The target is a pyridoxamine 5'-phosphate oxidase family protein from Halobacteria.

Target sequence: MDEWTPSKDADAINGTKSRKDIEGADDTLGAIFPTKPGGIEFLRENNAWGFVNLNREPEFVLIYVSGSTKAVRYFARVQDIVPADVATLTRPAESYPQYDPSKSVVVFEPGTLQELTPEIQYREKTPYSLRYTTLGNVRDATGTDDLF

Starting minibinder sequence: FKKLTIDEFAKLVESGSGDKELIVKNLVAYAKDPNQELFSELVDAIKEKLGKTDERLDKLFDKVHDAPPGQSTDADEYYKAIKEIGKELADIV

Every structure and binding effect here is a computational prediction, and none is an experimental measurement.

## Mutant 1: E37W

From the prediction, it seems that E37W binds about as strongly as the running best, our starting design, so we leave it aside. On the binder's helix 3, E37 rests against target Y132. Tryptophan lies against target N55 and L130 instead, while binder N35 and S40 lose hydrogen bonds, so the gains and losses may cancel.

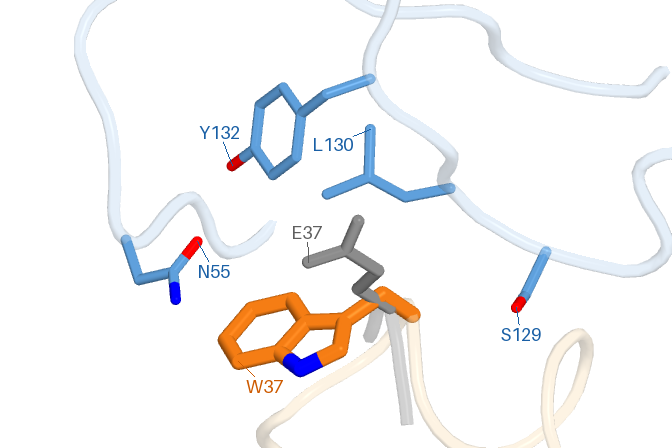
E37W is shown near target N55, L130 and Y132, with the old side chain gray, the new one orange and target residues blue. These views use one predicted model apiece and draw its polar contacts as dashes; a bond that most other predictions lack is treated as absent in the text.

## Mutant 2: P69A

For P69A, the summary is short: predicted binding hardly moves. The binder's loop proline only grazes target P34, W49 and F51, whereas alanine settles against W49. Next door, binder P68 loses contact with target T35 and K36, which may offset the gain. We keep the proline.

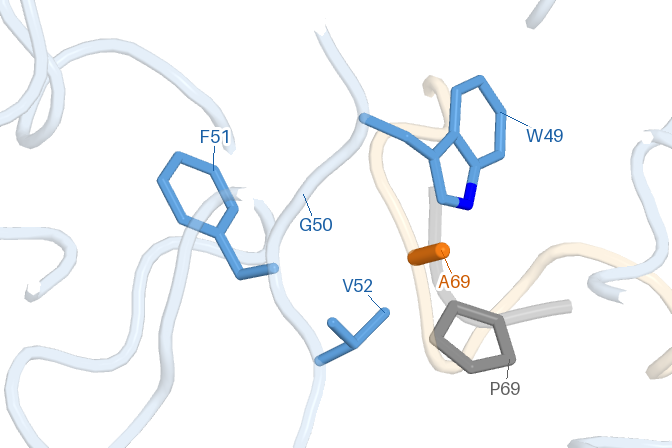
P69A is shown with target W49, G50, F51 and V52.

## Mutant 3: F39H/T73D

For the binder carrying F39H/T73D, predicted association is heavily disfavored relative to the running best. Binder F39 normally sits against target Y128 and S129, and binder T73 hydrogen-bonds to target K36. Histidine makes the first site more polar, and aspartate puts a charge at the second. The mutant cannot be placed reliably on the target, and we cannot say which substitution is responsible.

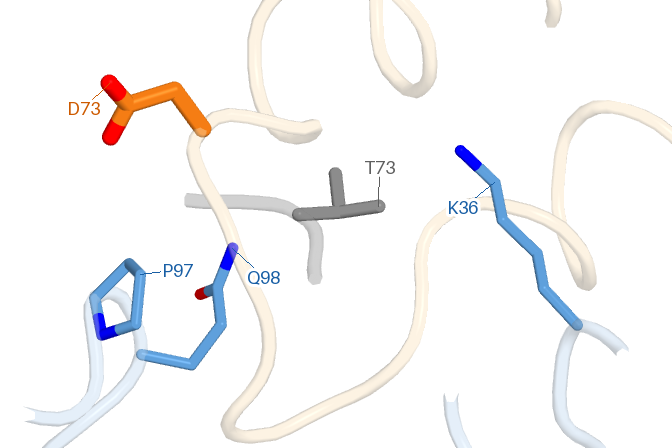
T73D is shown with target K36, P97 and Q98.

## Mutant 4: E37K/D58N

With E37K/D58N, binding is expected to fall far below the running best. Lysine reverses the charge beside target Y132, while asparagine neutralizes a helix 4 residue that only brushes target Y122. Losing two acids might be unhelpful near a surface bearing target R131 and K70, but there is no dependable bound model to check this against.

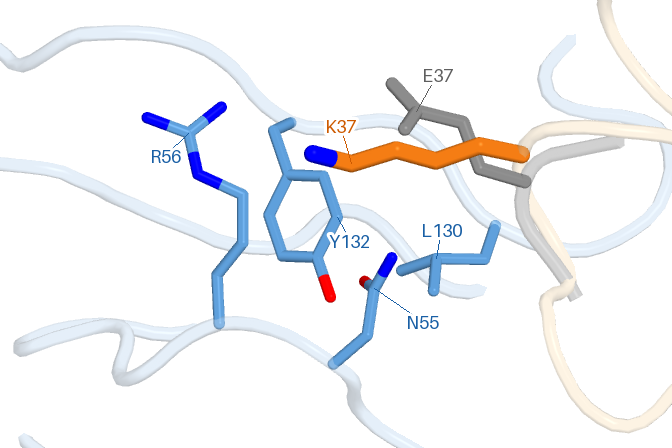
E37K is laid onto the earlier design's pose, near target N55, R56, L130 and Y132.

## Mutant 5: Q36E

After Q36E, the modelled interface is plausibly less stable than in the running best. From its loop, binder Q36 contacts target N53 and L130 and hydrogen-bonds to the N53 backbone and to S129. Glutamate has a similar shape, but it is charged and its side chain cannot donate a hydrogen bond. Either difference could matter, though the mutant's position is too uncertain to tell.

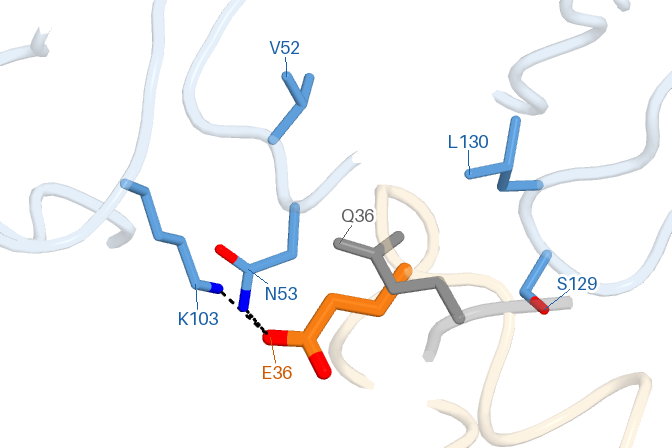
Q36E is shown among target V52, N53, S129 and L130.

## Mutant 6: K52L

It seems that K52L matches the running best in predicted binding. Binder K52 forms a salt bridge from a loop to target E124, and leucine finds no lasting partner. Binder D54 and D58 gain hydrogen bonds to target Y122 and Y128, respectively, perhaps compensating. The bridge looks dispensable, but with no net gain, lysine stays.

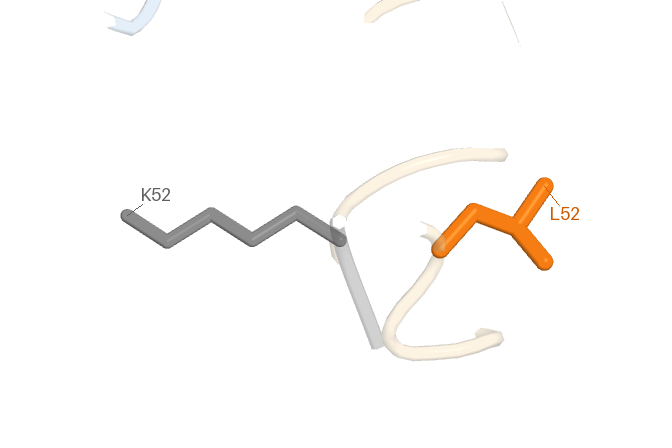
K52L is shown with the old binder laid onto the new pose and no target residue near enough to draw.

## Mutant 7: D66N

To sum up D66N, predicted binding has no clear direction, and we stay with the starting design. Binder D66, on helix 4, makes a backbone hydrogen bond to target K36. Asparagine only skims target P34, T35, Y128 and S129. The contacts do not explain why that loss is tolerated.

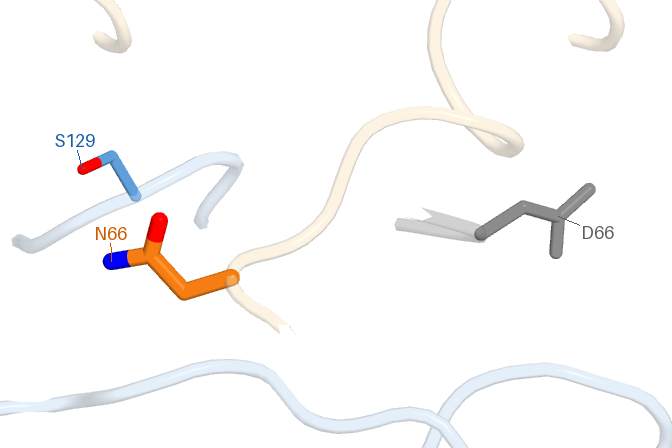
D66N is shown near target S129, with the old binder laid onto the new pose.

## Mutant 8: Q71P/A75P

For the binder carrying Q71P/A75P, predicted association is favored over the running best, and we carry both substitutions forward. Binder Q71 lies in a loop against target G39 and F42. Proline keeps the F42 contact, adds target W49 and makes a backbone-to-backbone hydrogen bond with target Q98. On the binder's helix 5, P75 rests on target P97, which alanine scarcely reaches.

Proline offers a nonpolar ring and restricts the backbone, so it may both suit these target rings and steady this stretch of binder. Because the substitutions arrive together, the credit belongs to the pair.

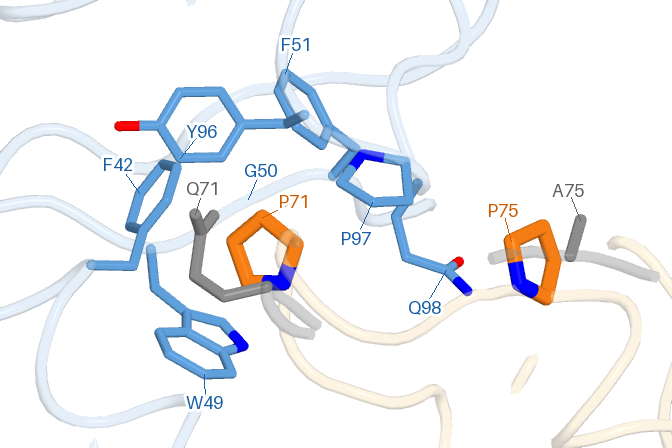
Q71P/A75P is shown with target F42, W49, P97 and Q98.

## Mutant 9: E37N

Once we add E37N, binding is expected to decrease relative to the new running best. The shorter, neutral side chain leaves target Y132 and only grazes target N55 and L130. Farther away, binder P69 and P71 lose their contacts with target Q98. Reach or charge could be involved, since this substitution changes both.

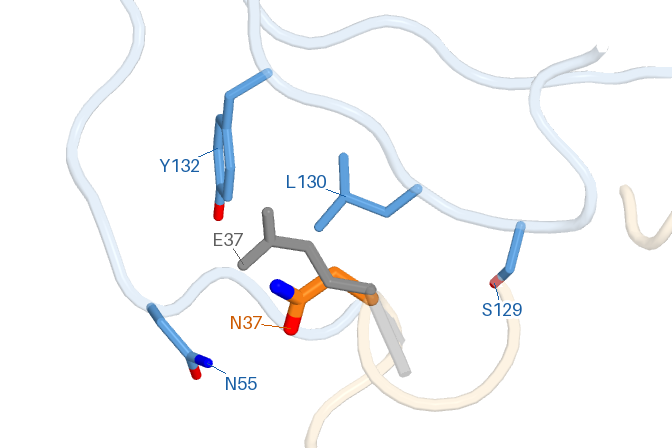
E37N is shown with target N55, L130 and Y132.

## Mutant 10: P71G/S72V

After P71G/S72V, the predicted interface is plausibly less stable. Glycine gives up the packing against target F42 and W49 and the hydrogen bond to target Q98. Binder position 72 stays marginal, moving from the edge of target Y96 and P97 toward target K36. Losing the proline is a tempting explanation, but valine may contribute too.

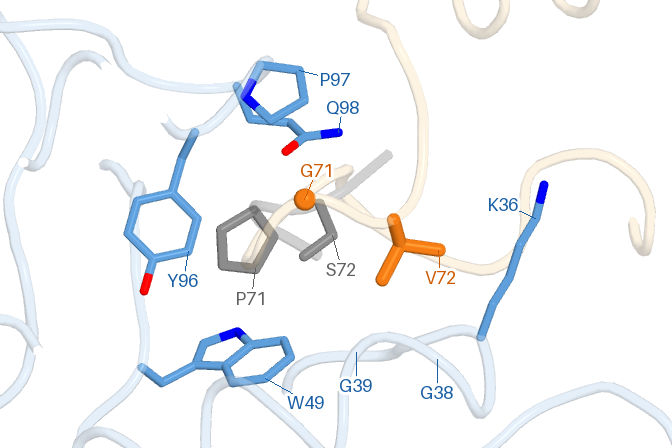
P71G/S72V is shown with target K36, W49, Y96, P97 and Q98.

## Mutant 11: P34G

In the prediction, P34G seems to bind far less strongly than the running best. The binder's P34 makes a backbone hydrogen bond to target N53, and the mutant has no trustworthy bound arrangement. Glycine could make the same bond, so we might infer that proline's rigidity is what counts, shaping the loop that carries binder Q36.

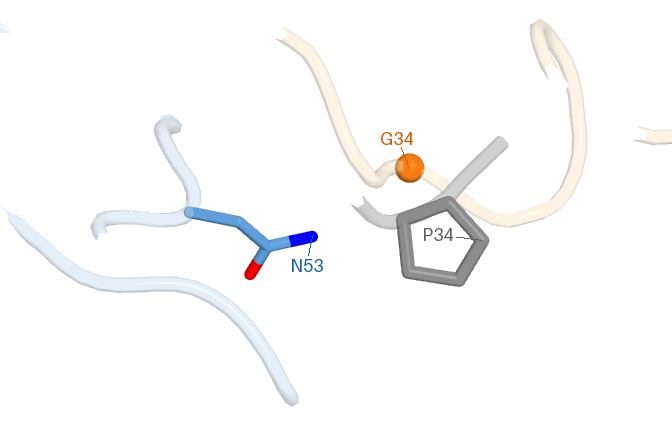
P34G is shown beside target N53.

## Mutant 12: P34E/V43I

For P34E/V43I, the direction of predicted binding is downward. Glutamate loses the backbone hydrogen bond to target N53, while isoleucine on helix 3 touches target Y128 as valine does. Binder F39 loses Y128, and binder Q36 and S40 lose backbone hydrogen bonds to target S129. A looser loop or crowding by isoleucine could each explain this.

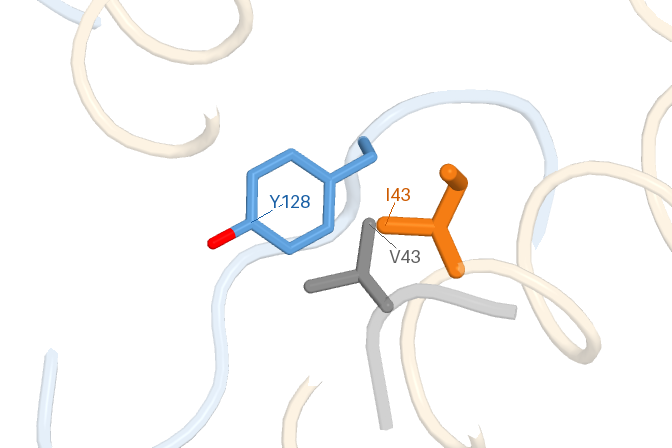
V43I is shown beside target Y128.

## Mutant 13: H65Y/P75T

With H65Y/P75T, computed association is strongly disfavored relative to the running best. Binder H65, on helix 4, nestles against target Y64, S66 and T126, whereas the larger tyrosine lies on target Y128. Threonine trades packing on target P97 for a hydrogen bond to target Q98, which binder P69 and P71 no longer engage. Two patches change at once, so we cannot divide the blame.

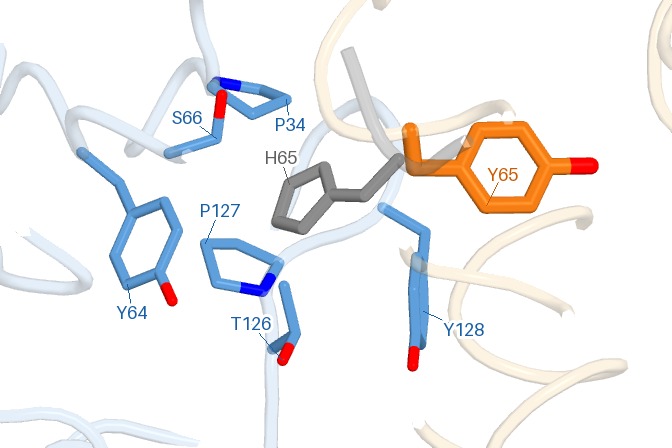
H65Y is shown among target Y64, S66, T126 and Y128.

## Mutant 14: V64I

Once we add V64I, binding is expected to increase, and this mutant becomes the running best. Binder V64 touches target Y128 in the starting design but has no persistent contact after Q71P/A75P. Isoleucine is one carbon larger and reaches the ring again, probably filling a small nonpolar gap beside helix 4.

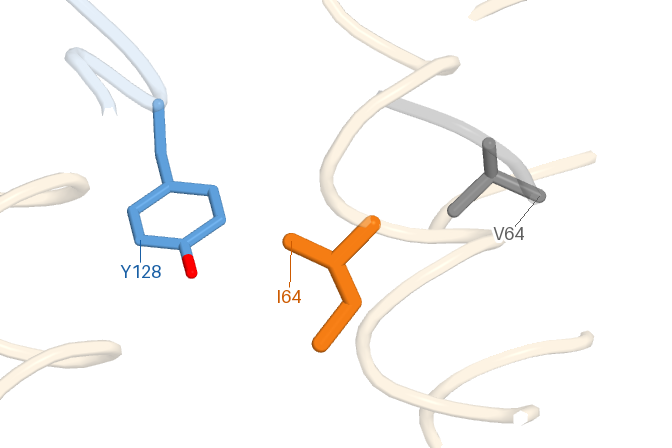
V64I is shown beside target Y128, with the old binder laid onto the new pose.

## Mutant 15: P34G/Q36G

After P34G/Q36G, the modelled interface is plausibly much less stable. Binder G34 retains the backbone hydrogen bond to target N53, but G36 loses glutamine's network with target N53, S129 and L130. P34G already has a large predicted cost alone, so we cannot assign this drop to the missing glutamine.

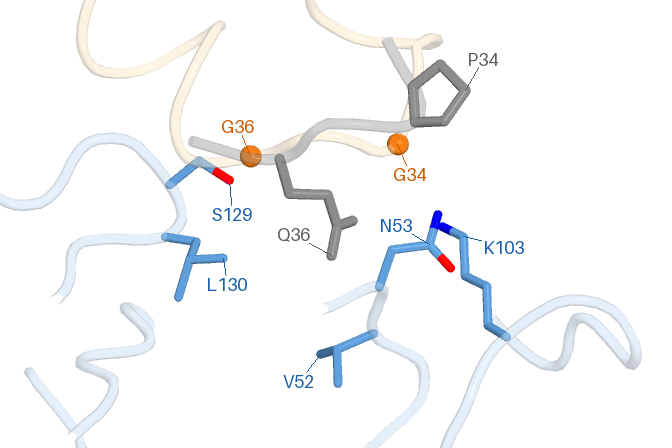
P34G/Q36G is shown with target V52, N53, S129 and L130.

## Mutant 16: E37D

It seems from the prediction that E37D binds less strongly than the running best. Aspartate keeps the charge and the contact with target Y132, and adds packing on target L130 and a hydrogen bond to target N55. Elsewhere, though, binder D66 and A67 lose backbone hydrogen bonds to target K36. With both aspartate and asparagine falling short and tryptophan tolerated earlier, side-chain length may matter here.

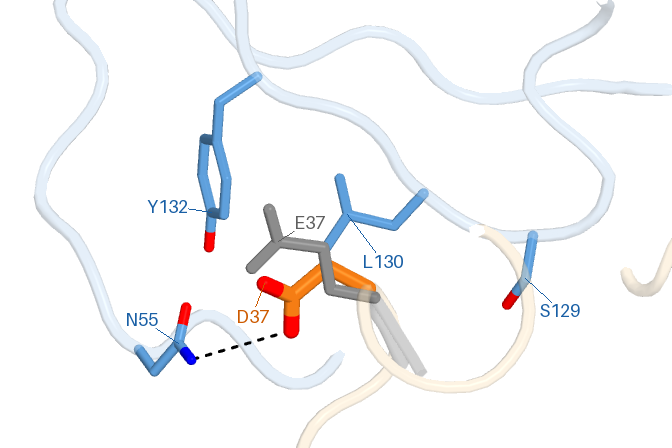
E37D is shown with target N55, L130 and Y132.

## Mutant 17: A81E

For A81E, the direction of predicted binding is upward, and we keep the substitution. Alanine on the binder's helix 5 has no regular partner, while glutamate reaches target K36 and forms a salt bridge. A backbone hydrogen bond to that lysine also passes from binder A67 to P68. The new charge pair is the likely source of the gain.

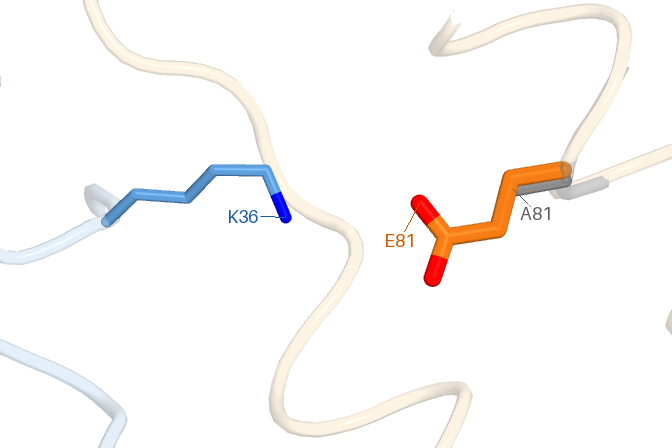
A81E is shown beside target K36.

## What this target wants

The best design overall is Q71P/A75P/V64I/A81E, with a confidently modelled interface and predicted binding far better than the start.

Final sequence: FKKLTIDEFAKLVESGSGDKELIVKNLVAYAKDPNQELFSELVDAIKEKLGKTDERLDKLFDKIHDAPPGPSTDPDEYYKEIKEIGKELADIV

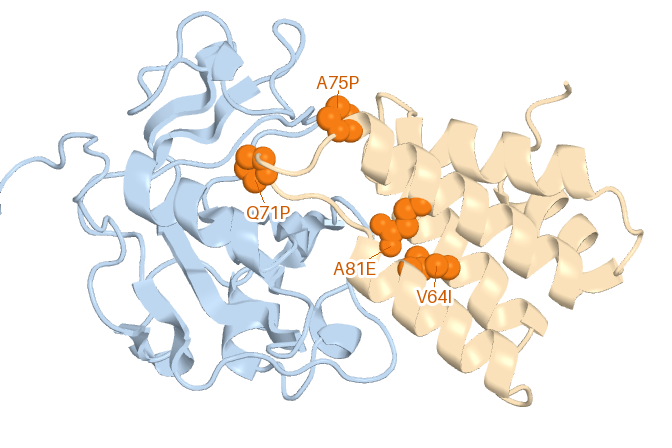
The whole final complex has the target in pale blue, the binder in pale orange and the side chains that differ from the start as orange spheres.

The predictions favor nonpolar side chains around target Y128, supplied by binder F39, V43, I64 and P68. Beside them, binder Q36 and S40 provide neutral hydrogen-bonding groups for the target loops around N53 and S129, with binder P34 probably holding the shape. The models also favor the proline pair at binder positions 71 and 75, against target F42, W49 and P97, and they retain binder H65 against target Y64 and S66.

For the charged contacts, the favored design puts binder E81 opposite target K36 and binder E41 and D44 opposite target R131. At binder position 37, the predictions prefer glutamate to the shorter aspartate or asparagine.

They argue against glycine at binder position 34 and glutamate at 36. F39H/T73D, E37K/D58N, P71G/S72V, P34E/V43I and H65Y/P75T are also disfavored, though only as pairs, since none of their substitutions is examined alone.